# Design review: an antibody Fv against a protein adenylyltransferase

Target, a protein adenylyltransferase (possibly a single domain of it): MRRDAALKILREHKQELEGRYGVTRLGIFGSVARDEAAEDSDVDVVVEMAPDLFGRASLKEELETILGAKVDLVRYWRRMNHYLKRRIDMEAHYV

Starting Fv: VH: EVKLEESGGGLVQPGRSMKLSCVASGFISSDSAVNWVRQSPEKGLEWIAQIYKEGPDVETYYSDSVKGRFTISRDDSKSSVYLQMKNLRSEDMGIYYCTWLEGLKENWGQGTSVTVSS VL: DVVMTQTPLSLPVSLGDQASISCRSSQSLLSEARINRLHWYLQKPGQSPKLLIHRLSNRASGVPDRFSGSGSGTDFTLKISRVEAEDLGVYFCSQELNGRITFGGGTKLELK

Computed backbone of the complex, before any changes:
């Protein structure tokens, strides 16, 4: 999936996802964000939201539906794994 | 399907200690919330503690009624969560359930009974 | 702590009736988040509670669509459009705010 296509889809659904899941930030990182993804690559999605395993599982399924691709969903927070946090800080594109 | 089995309950004197176990079968998730909830005729359902895991990160939460006396812990190699209870009181009596949330499914065990009596 | 108050304490019904169970919180569940993290459970006699509805209105897996949850802020409702025998038992609401969980006192759904 192309970076611009992914961002457009997320932007079109952002308000609904904020209301339904309590998301305060929504973005992509990884190969799609670098515009280096193969056609069948997973989409790495980053969100800011409160810890909510029910909500996060539902959000992942909805994102997979609207993007038409497998999604690796990561919650961004201050004390998360430092390697992953640094990667997101360097690569993420937010909508 | 995840099945849960609590154990370690029984009769204990006030002021003593007891350790409860919750063993999950059939699945281990990297992301989960596991709670201890007790039920008594007097207080109904009462949340006690949670151990929350998100990737490598683990956080614990306690109700005010048990903070400082109870400790929740997990051992992923044994698919187990524990509740260490110290300085037990009569108000700690009840059926203790573990709950295990993974994905969109929350499973409850059958409970283990804790009786605090002199 | 947030106190959850359920009404009625007992709800006698005939099979096929519509049933409505109320849960009220002592403070708004919206004050710090846009999402009501209110859940409903059913406990049948001799069994542990089972999740019925999570986050206000989302049915757990295998829960029939005759169950629906609604509400906002401090007032929440569980509705059963057509009561069946397997729906009998005690219903509990619960809330999750600031990492703390509290349960309502329960509503017993029973035959007249």
């Amino acid at each position: 999936m192309r970076r611009d296509a992914a961002l457009k889809i997320l932007r079109e659904h952002k308000q609904e996802l904020e209301g339904r899941y309590g998301v305060t930030r929504l973005g992509i990182f990884g190969s799609v964000a670098r515009d280096e993804a193969a056609e069948d690559s997973d989409v790495d999605v980053v969100v800011e939201m409160a810890p909510d395993l029910f909500g996060r599982a539902s959000l992942k399924e909805e994102l997979e539906t609207i993007l038409g691709a497998k999604v690796d969903l990561v919650r961004y927070w201050r004390r998360m794994n430092h390697y992953l946090k640094r990667r997101i800080d360097m690569e993420a594109h937010y909508v | 399907e995840v099945k849960l089995e609590e154990s370690g309950g029984g009769l204990v004197q006030p002021g003593r200690s007891m350790k409860l176990s919750c063993v999950a079968s059939g699945f281990i998730s990297s992301d989960s919330a596991v709670n201890w909830v007790r039920q008594s005729p007097e207080k109904g359902l009462e949340w006690i503690a949670q151990i929350y895991k998100e990737g490598p990160d683990v956080e614990t939460y306690y109700s005010d009624s048990v903070k400082g006396r109870f400790t929740i812990s997990r051992d992923d190699s044994k698919s187990s969560v524990y509740l260490q209870m110290k300085n037990l009181r009569s108000e700690d009596m009840g059926i203790y359930y573990c709950t295990w949330l993974e994905g969109l499914k929350e499973n409850w065990g059958q409970g283990t009974s804790v009786t605090v009596s002199s | 702590d947030v106190v959850m108050t359920q009404t009625p304490l007992s709800l006698p019904v005939s099979l096929g009736d519509q049933a409505s169970i109320s849960c009220r919180s002592s403070q708004s569940l919206l004050s710090e988040a846009r999402i009501n993290r209110l859940h409903w459970y059913l406990q049948k006699p001799g069994q542990s509670p089972k999740l019925l509805i999570h986050r206000l209105s989302n049915r757990a897996s295998g829960v029939p669509d005759r169950f629906s949850g609604s509400g906002s802020g401090t007032d929440f409702t569980l509705k059963i459009s057509r009561v069946e025998a397997e729906d009998l038992g005690v219903y509990f609401c619960s809330q999750e705010l600031n990492g703390r969980i509290t349960f309502g006192g329960g509503t017993k759904l029973e035959l007249k």

Binder residues are marked HC (heavy chain) or LC (light chain) and numbered sequentially along each chain. Unmarked residues belong to the target. All structures and outcomes came from computation, with nothing measured experimentally.

The site centred on the target helix carrying L53, F54, R56, A57 and S58, flanked by loop residues P51, D52, W77 and N81 and strand residue R75. Initially, CDR-H3 and the light chain surrounded F54, while acidic residues of CDR-H1 and CDR-H2 paired with R56 and R75.

## Round 1: HC G103→W

With HC G103→W, predicted engagement with the target faded sharply. This CDR-H3 glycine had only grazed L53, F54 and A57, and the variant gave no reliable pose. The loop may have lacked room for an indole or needed glycine's flexibility.

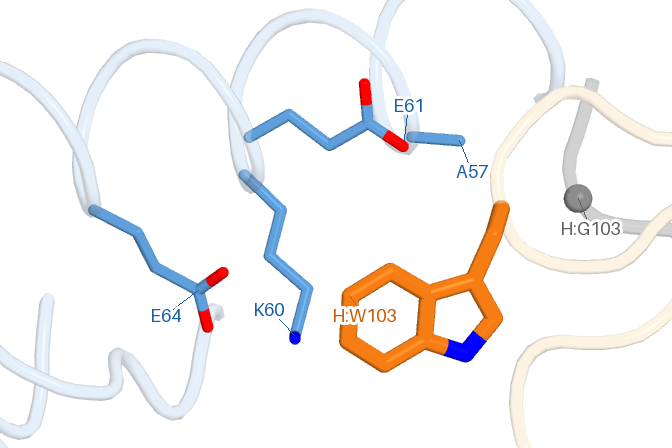
HC G103→W near target A57, K60, E61 and E64, with the old side chain gray, the new one orange and target residues blue. Dashes in these pictures mark polar contacts in a single prediction; only those that persist from model to model count as bonds in the text.

## Round 2: HC L104→F

In the model, HC L104→F left the binder worse at binding. The CDR-H3 leucine had rested against F54, A57 and S58. Phenylalanine kept the hydrophobic character but yielded no trustworthy pose, so a poor fit for the ring was only a possible explanation.

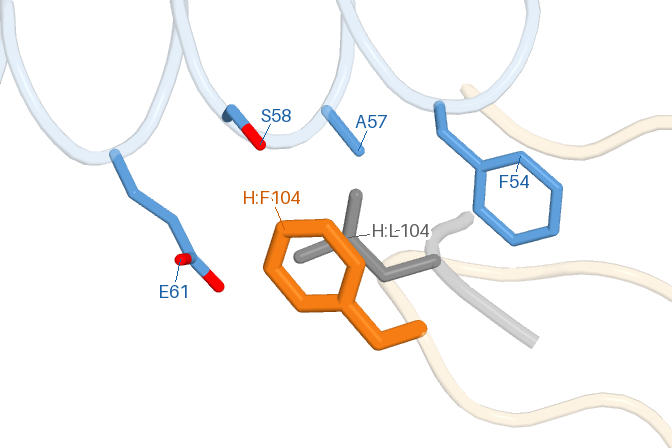
HC L104→F with target F54, A57, S58 and E61.

## Round 3: HC Y52→L

Once the binder acquired HC Y52→L, the complex was predicted to be more stable, and the mutation was kept. The CDR-H2 tyrosine had packed against P51 and L53, whereas leucine only brushed L53 and R56. HC E54 also stopped packing against R75. Lost contacts could not explain the gain, though a smaller residue may have let the loop settle better.

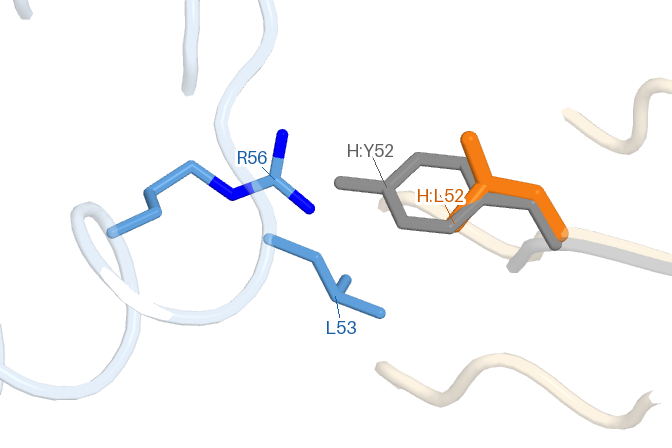
HC Y52→L near target L53 and R56, with the old binder laid onto the new pose.

## Round 4: HC D31→S

The HC D31→S variant's predicted engagement weakened. In the best design so far, this CDR-H1 aspartate lightly touched L73. Serine made no lasting contact, and HC L104 lost its packing on F54. The negative charge may have suited the nearby basic residues, including R56, its starting partner.

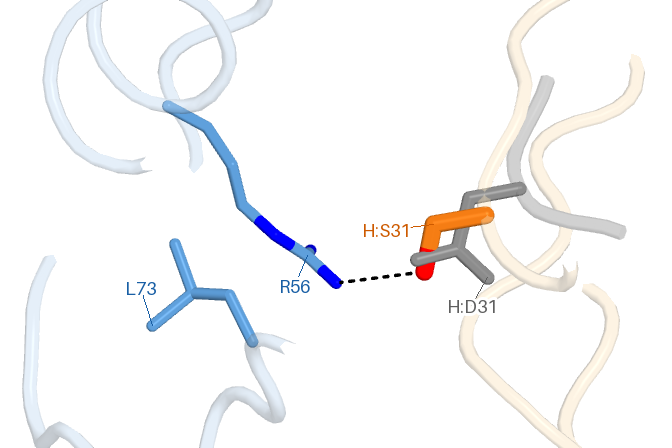
HC D31→S with target R56 and L73.

## Round 5: LC E96→I

LC E96→I appeared to make the modelled Fv a poorer binder. The CDR-L3 glutamate had skimmed L53 and F54, but isoleucine made no steady contact. LC R37 also lost its salt bridge with D52 and its hydrogen bond to the P51 backbone, suggesting that the glutamate helped organise this polar cluster.

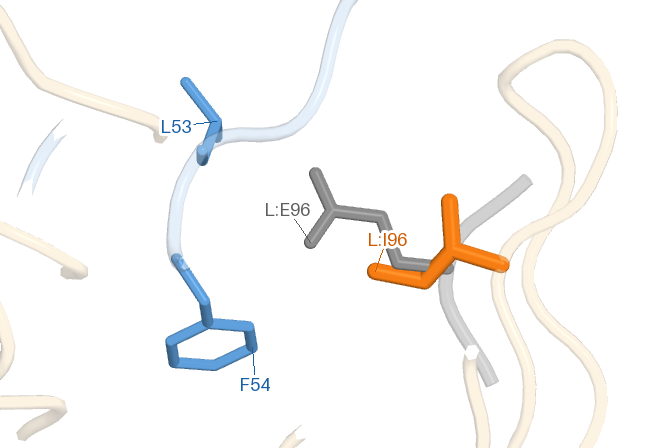
LC E96→I with target L53 and F54.

## Round 6: HC E54→L

With HC E54→L, the computed complex became more stable, giving a new best design so far. This CDR-H2 position gave up salt bridges with R56 and R75 but still packed against R56. HC D57 gained a hydrogen bond to W77 while losing packing on N81, and HC Y61 reached P51. The salt bridges were evidently dispensable, perhaps because they barely repaid the cost of desolvating the charges.

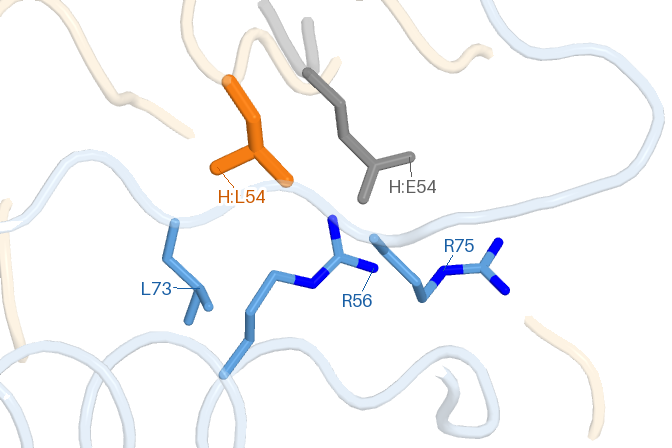
HC E54→L with target R56, L73 and R75.

## Round 7: HC D57→E

Predicted engagement fell with HC D57→E. The CDR-H2 aspartate had hydrogen-bonded to W77 and the N81 backbone and packed against M80 and L84. Glutamate kept the backbone bond and packed against M80 and N81, but lost W77 and L84. With charge unchanged, the extra length probably misplaced the carboxylate.

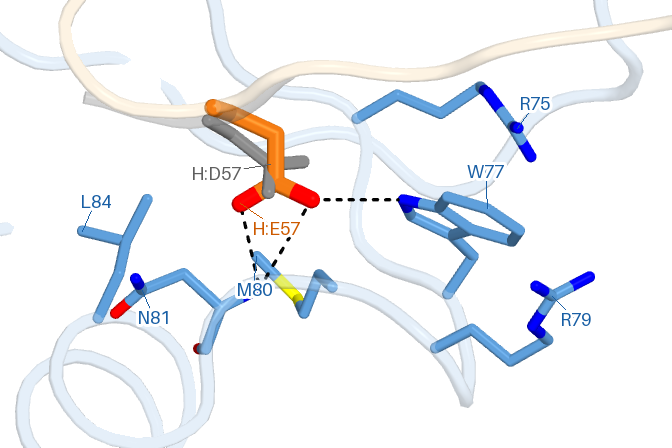
HC D57→E with target W77, M80, N81 and L84.

## Round 8: HC L104→R

In the model, HC L104→R left the binder much worse at binding. Arginine traded leucine's packing on F54, A57, S58 and E61 for a hydrogen bond to S58 and a salt bridge with E61. HC D31 gained contact with K60, but LC R55 lost G55 and LC E96 lost D52. Polar pairing seemed a poor substitute for a fitted hydrophobic side chain.

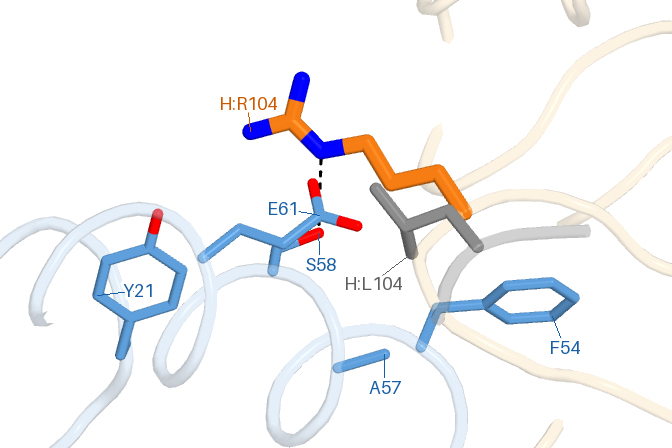
HC L104→R with target F54, A57, S58 and E61.

## Round 9: HC L101→I

The complex carrying HC L101→I was predicted to be far less stable. Both isomers packed against L53 and F54 from CDR-H3, and the visible loss was HC Y61's contact with P51. That hardly explained so large a drop, although branching nearer the backbone may have strained the loop.

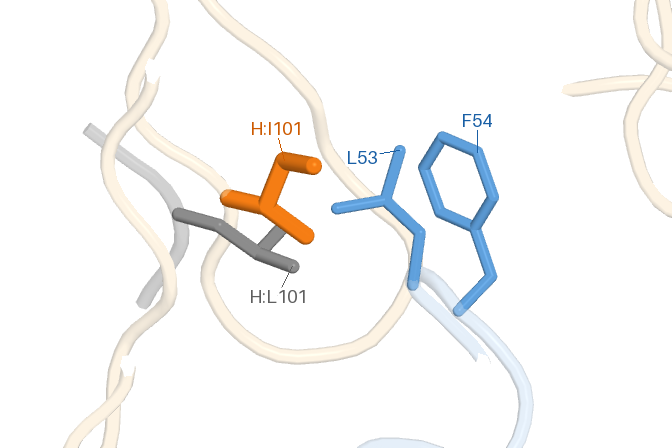
HC L101→I with target L53 and F54.

## Round 10: HC L54→S

HC L54→S strengthened predicted engagement and was carried forward. Serine had no steady target contact, and HC L52 took over the packing on R56, which HC K53 also approached despite their shared charge. HC D31 exchanged its K60 salt bridge for packing, and HC D57 let go of W77 and M80. Alongside round 6, this suggested that shrinking an uncharged position 54 freed CDR-H2 to reseat itself.

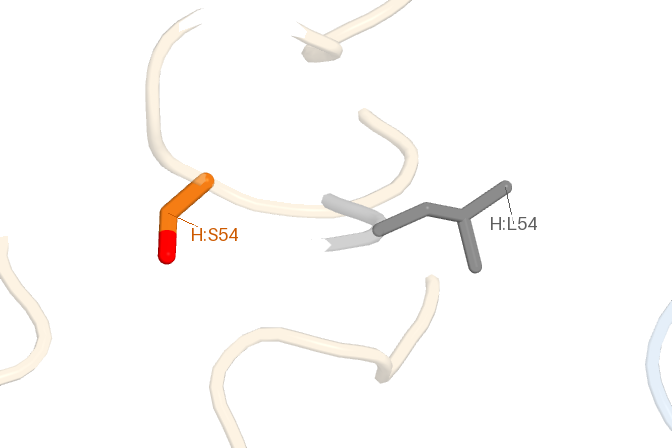
HC L54→S, with the old binder laid onto the new pose and no target residue close enough to draw.

## Round 11: LC G99→Y

LC G99→Y made the modelled Fv a much poorer binder. The CDR-L3 glycine had barely reached P51, and tyrosine packed against it. LC R37 gained a hydrogen bond to the P51 backbone, and HC D31 a salt bridge with K60. These gains did not explain the decline, which may have reflected a loop shape that needed glycine.

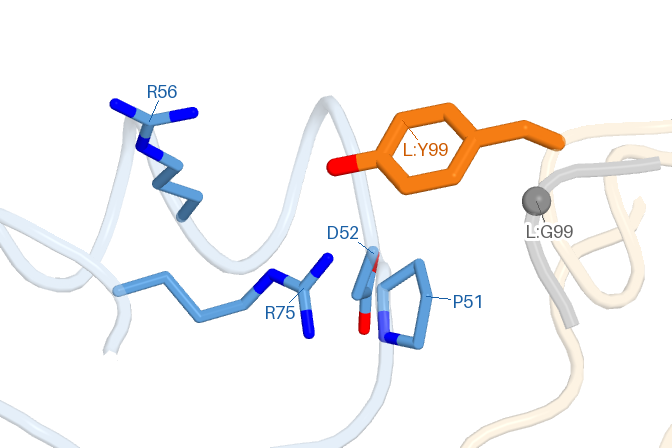
LC G99→Y with target P51, D52, R56 and R75.

## Round 12: LC E96→D

With LC E96→D, the computed complex was far less stable. Glutamate now packed against D52 and L53 and hydrogen-bonded to the L53 backbone. Aspartate lost all of this yet stayed near the like-charged D52, and the same gains seen for LC R37 and HC D31 in round 11 did not compensate. Given round 5, the position seemed to need both reach and a polar tip.

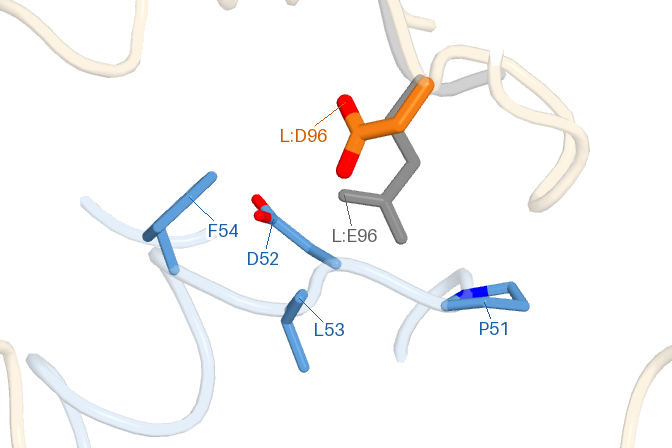
LC E96→D with target D52, L53 and F54.

## Round 13: LC A33→G

Predicted engagement held about steady with LC A33→G, which was not adopted. The CDR-L1 alanine had grazed E18, G19 and G22, and glycine similarly grazed E18, G19 and R20. A methyl group at this rim apparently mattered little.

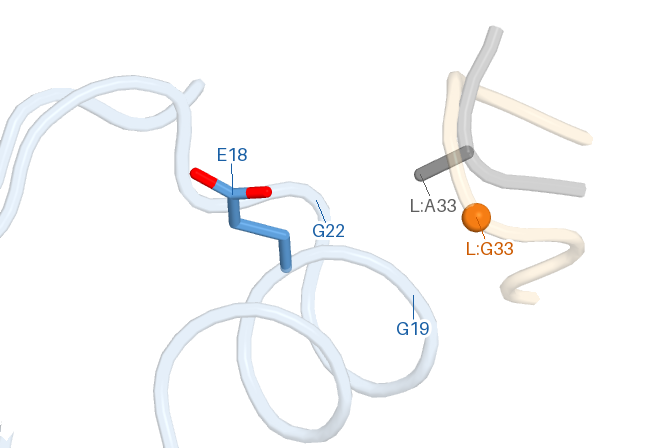
LC A33→G with target E18, G19 and G22.

## Round 14: HC N35→F

In the model, HC N35→F left the binder worse at binding. Phenylalanine turned a faint CDR-H1 contact with L53 into packing, and HC D31 paired with K60, but HC L52 lost R56. The ring may have crowded neighbouring CDR-H2.

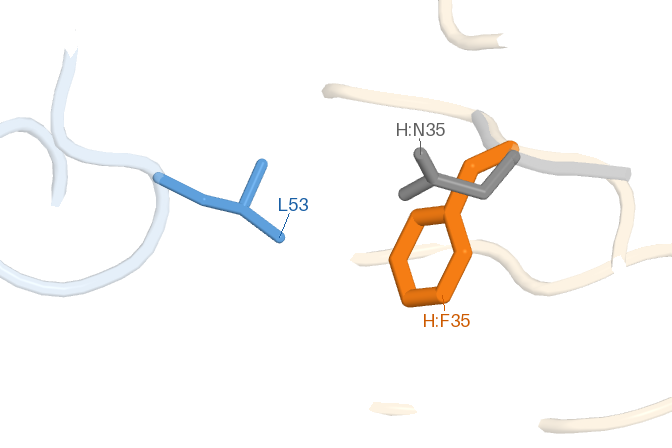
HC N35→F with target L53.

## Round 15: HC L104→I

The complex was predicted to be less stable with HC L104→I. Isoleucine retained A57 and S58 but lost F54, while HC D31 again bridged to K60. With phenylalanine and arginine also faring worse, leucine's particular shape appeared to matter.

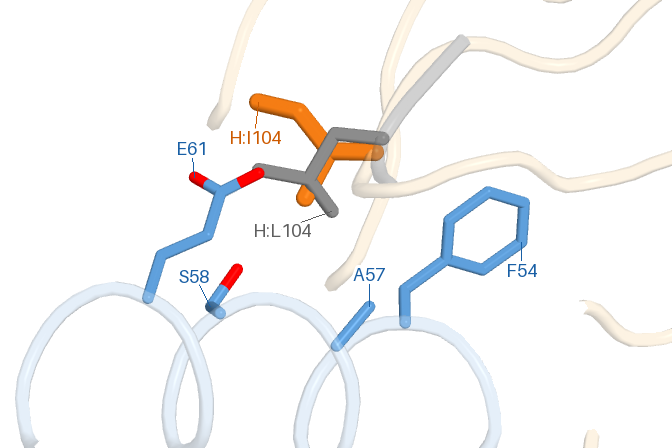
HC L104→I with target F54, A57, S58 and E61.

## Round 16: LC R37→V

Predicted engagement dropped steeply with LC R37→V. Valine still touched D52 but could not form the CDR-L1 arginine's salt bridge. LC R55 took up that bridge and bonded to the R20 backbone, HC D31 paired with K60, and HC K53 moved away from R56. None of this made up the loss, suggesting that D52 was best met from position 37.

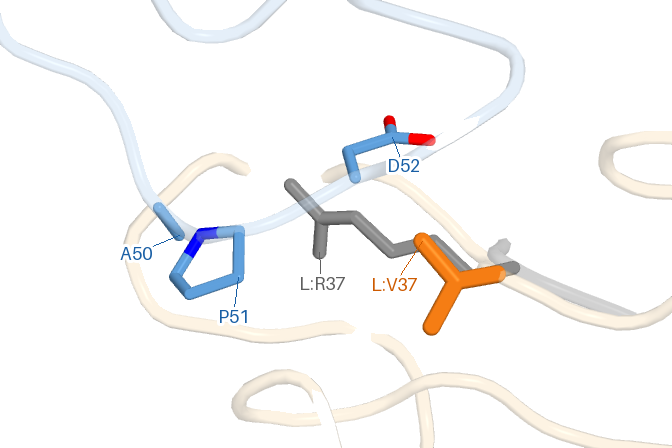
LC R37→V with target A50, P51 and D52.

## Round 17: HC D57→L

HC D57→L appeared to leave the modelled binder far weaker. The aspartate now lay against V74, close to the like-charged D72. Leucine removed that repulsion and added L84, with new contacts also from HC D31 to K60, HC S54 to L73 and HC Y61 to W77. However, HC K53 lost its D72 salt bridge, and both it and HC L52 left R56. As in round 7, a short carboxylate seemed best suited, perhaps for positioning the loop.

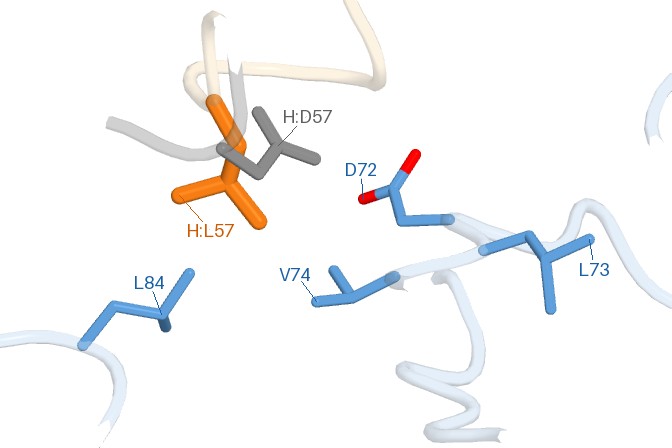
HC D57→L with target D72, L73, V74 and L84.

## Round 18: LC R100→L

With LC R100→L, the complex was predicted to be more stable, and the mutation was kept. Neither side chain at this CDR-L3 position touched the target steadily, so contacts offered no explanation. An indirect effect on loop shape or overall charge was possible.

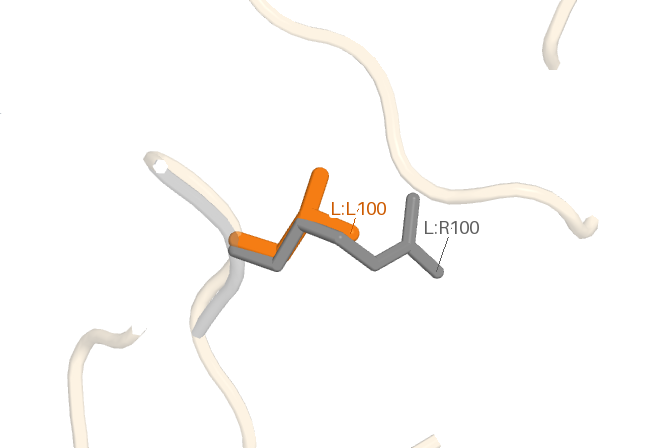
LC R100→L, with no target residue close enough to draw.

## The best design and what the target favours

The best design combined HC Y52→L, HC E54→S (by way of leucine) and LC R100→L. Its modelled interface was confident, and it was predicted to bind far better than the start.

Final Fv: VH: EVKLEESGGGLVQPGRSMKLSCVASGFISSDSAVNWVRQSPEKGLEWIAQILKSGPDVETYYSDSVKGRFTISRDDSKSSVYLQMKNLRSEDMGIYYCTWLEGLKENWGQGTSVTVSS VL: DVVMTQTPLSLPVSLGDQASISCRSSQSLLSEARINRLHWYLQKPGQSPKLLIHRLSNRASGVPDRFSGSGSGTDFTLKISRVEAEDLGVYFCSQELNGLITFGGGTKLELK

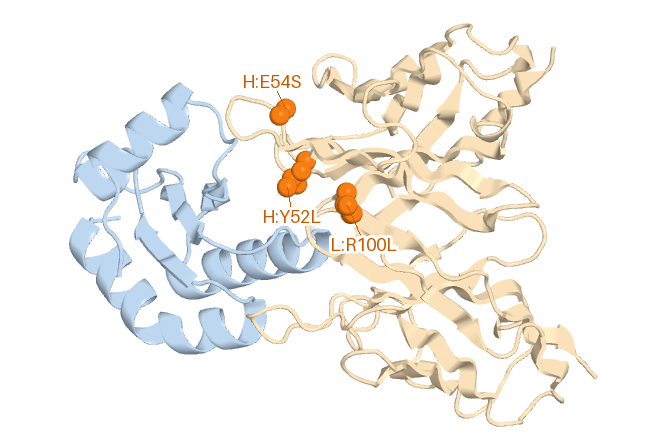
The whole final complex, with the target pale blue, the binder pale orange and side chains that differ from the start as orange spheres.

The predictions favoured leucines at HC 101 and HC 104 against the helix from L53 to S58, with LC H39, L51, H54 and R55 of that same chain surrounding the target's F54. At the adjoining loop, they favoured arginine at LC 37 to pair with D52 and glutamate at LC 96 to reach the L53 backbone.

On the other flank, they favoured aspartates at HC 31 and HC 57, leucine at HC 52 against R56, and a small neutral residue at HC 54. Salt bridges from HC K53 to D72 and HC E59 to R75 completed that side, though neither residue was varied. Away from the contacts, leucine was preferred to arginine at LC 100.

The predictions argued against aromatic rings at HC 35, HC 103, HC 104 and LC 99, and against treating leucine and isoleucine, or aspartate and glutamate, as interchangeable. Extra contacts alone were a poor guide, since the retained mutations all shortened side chains without adding direct grip of their own.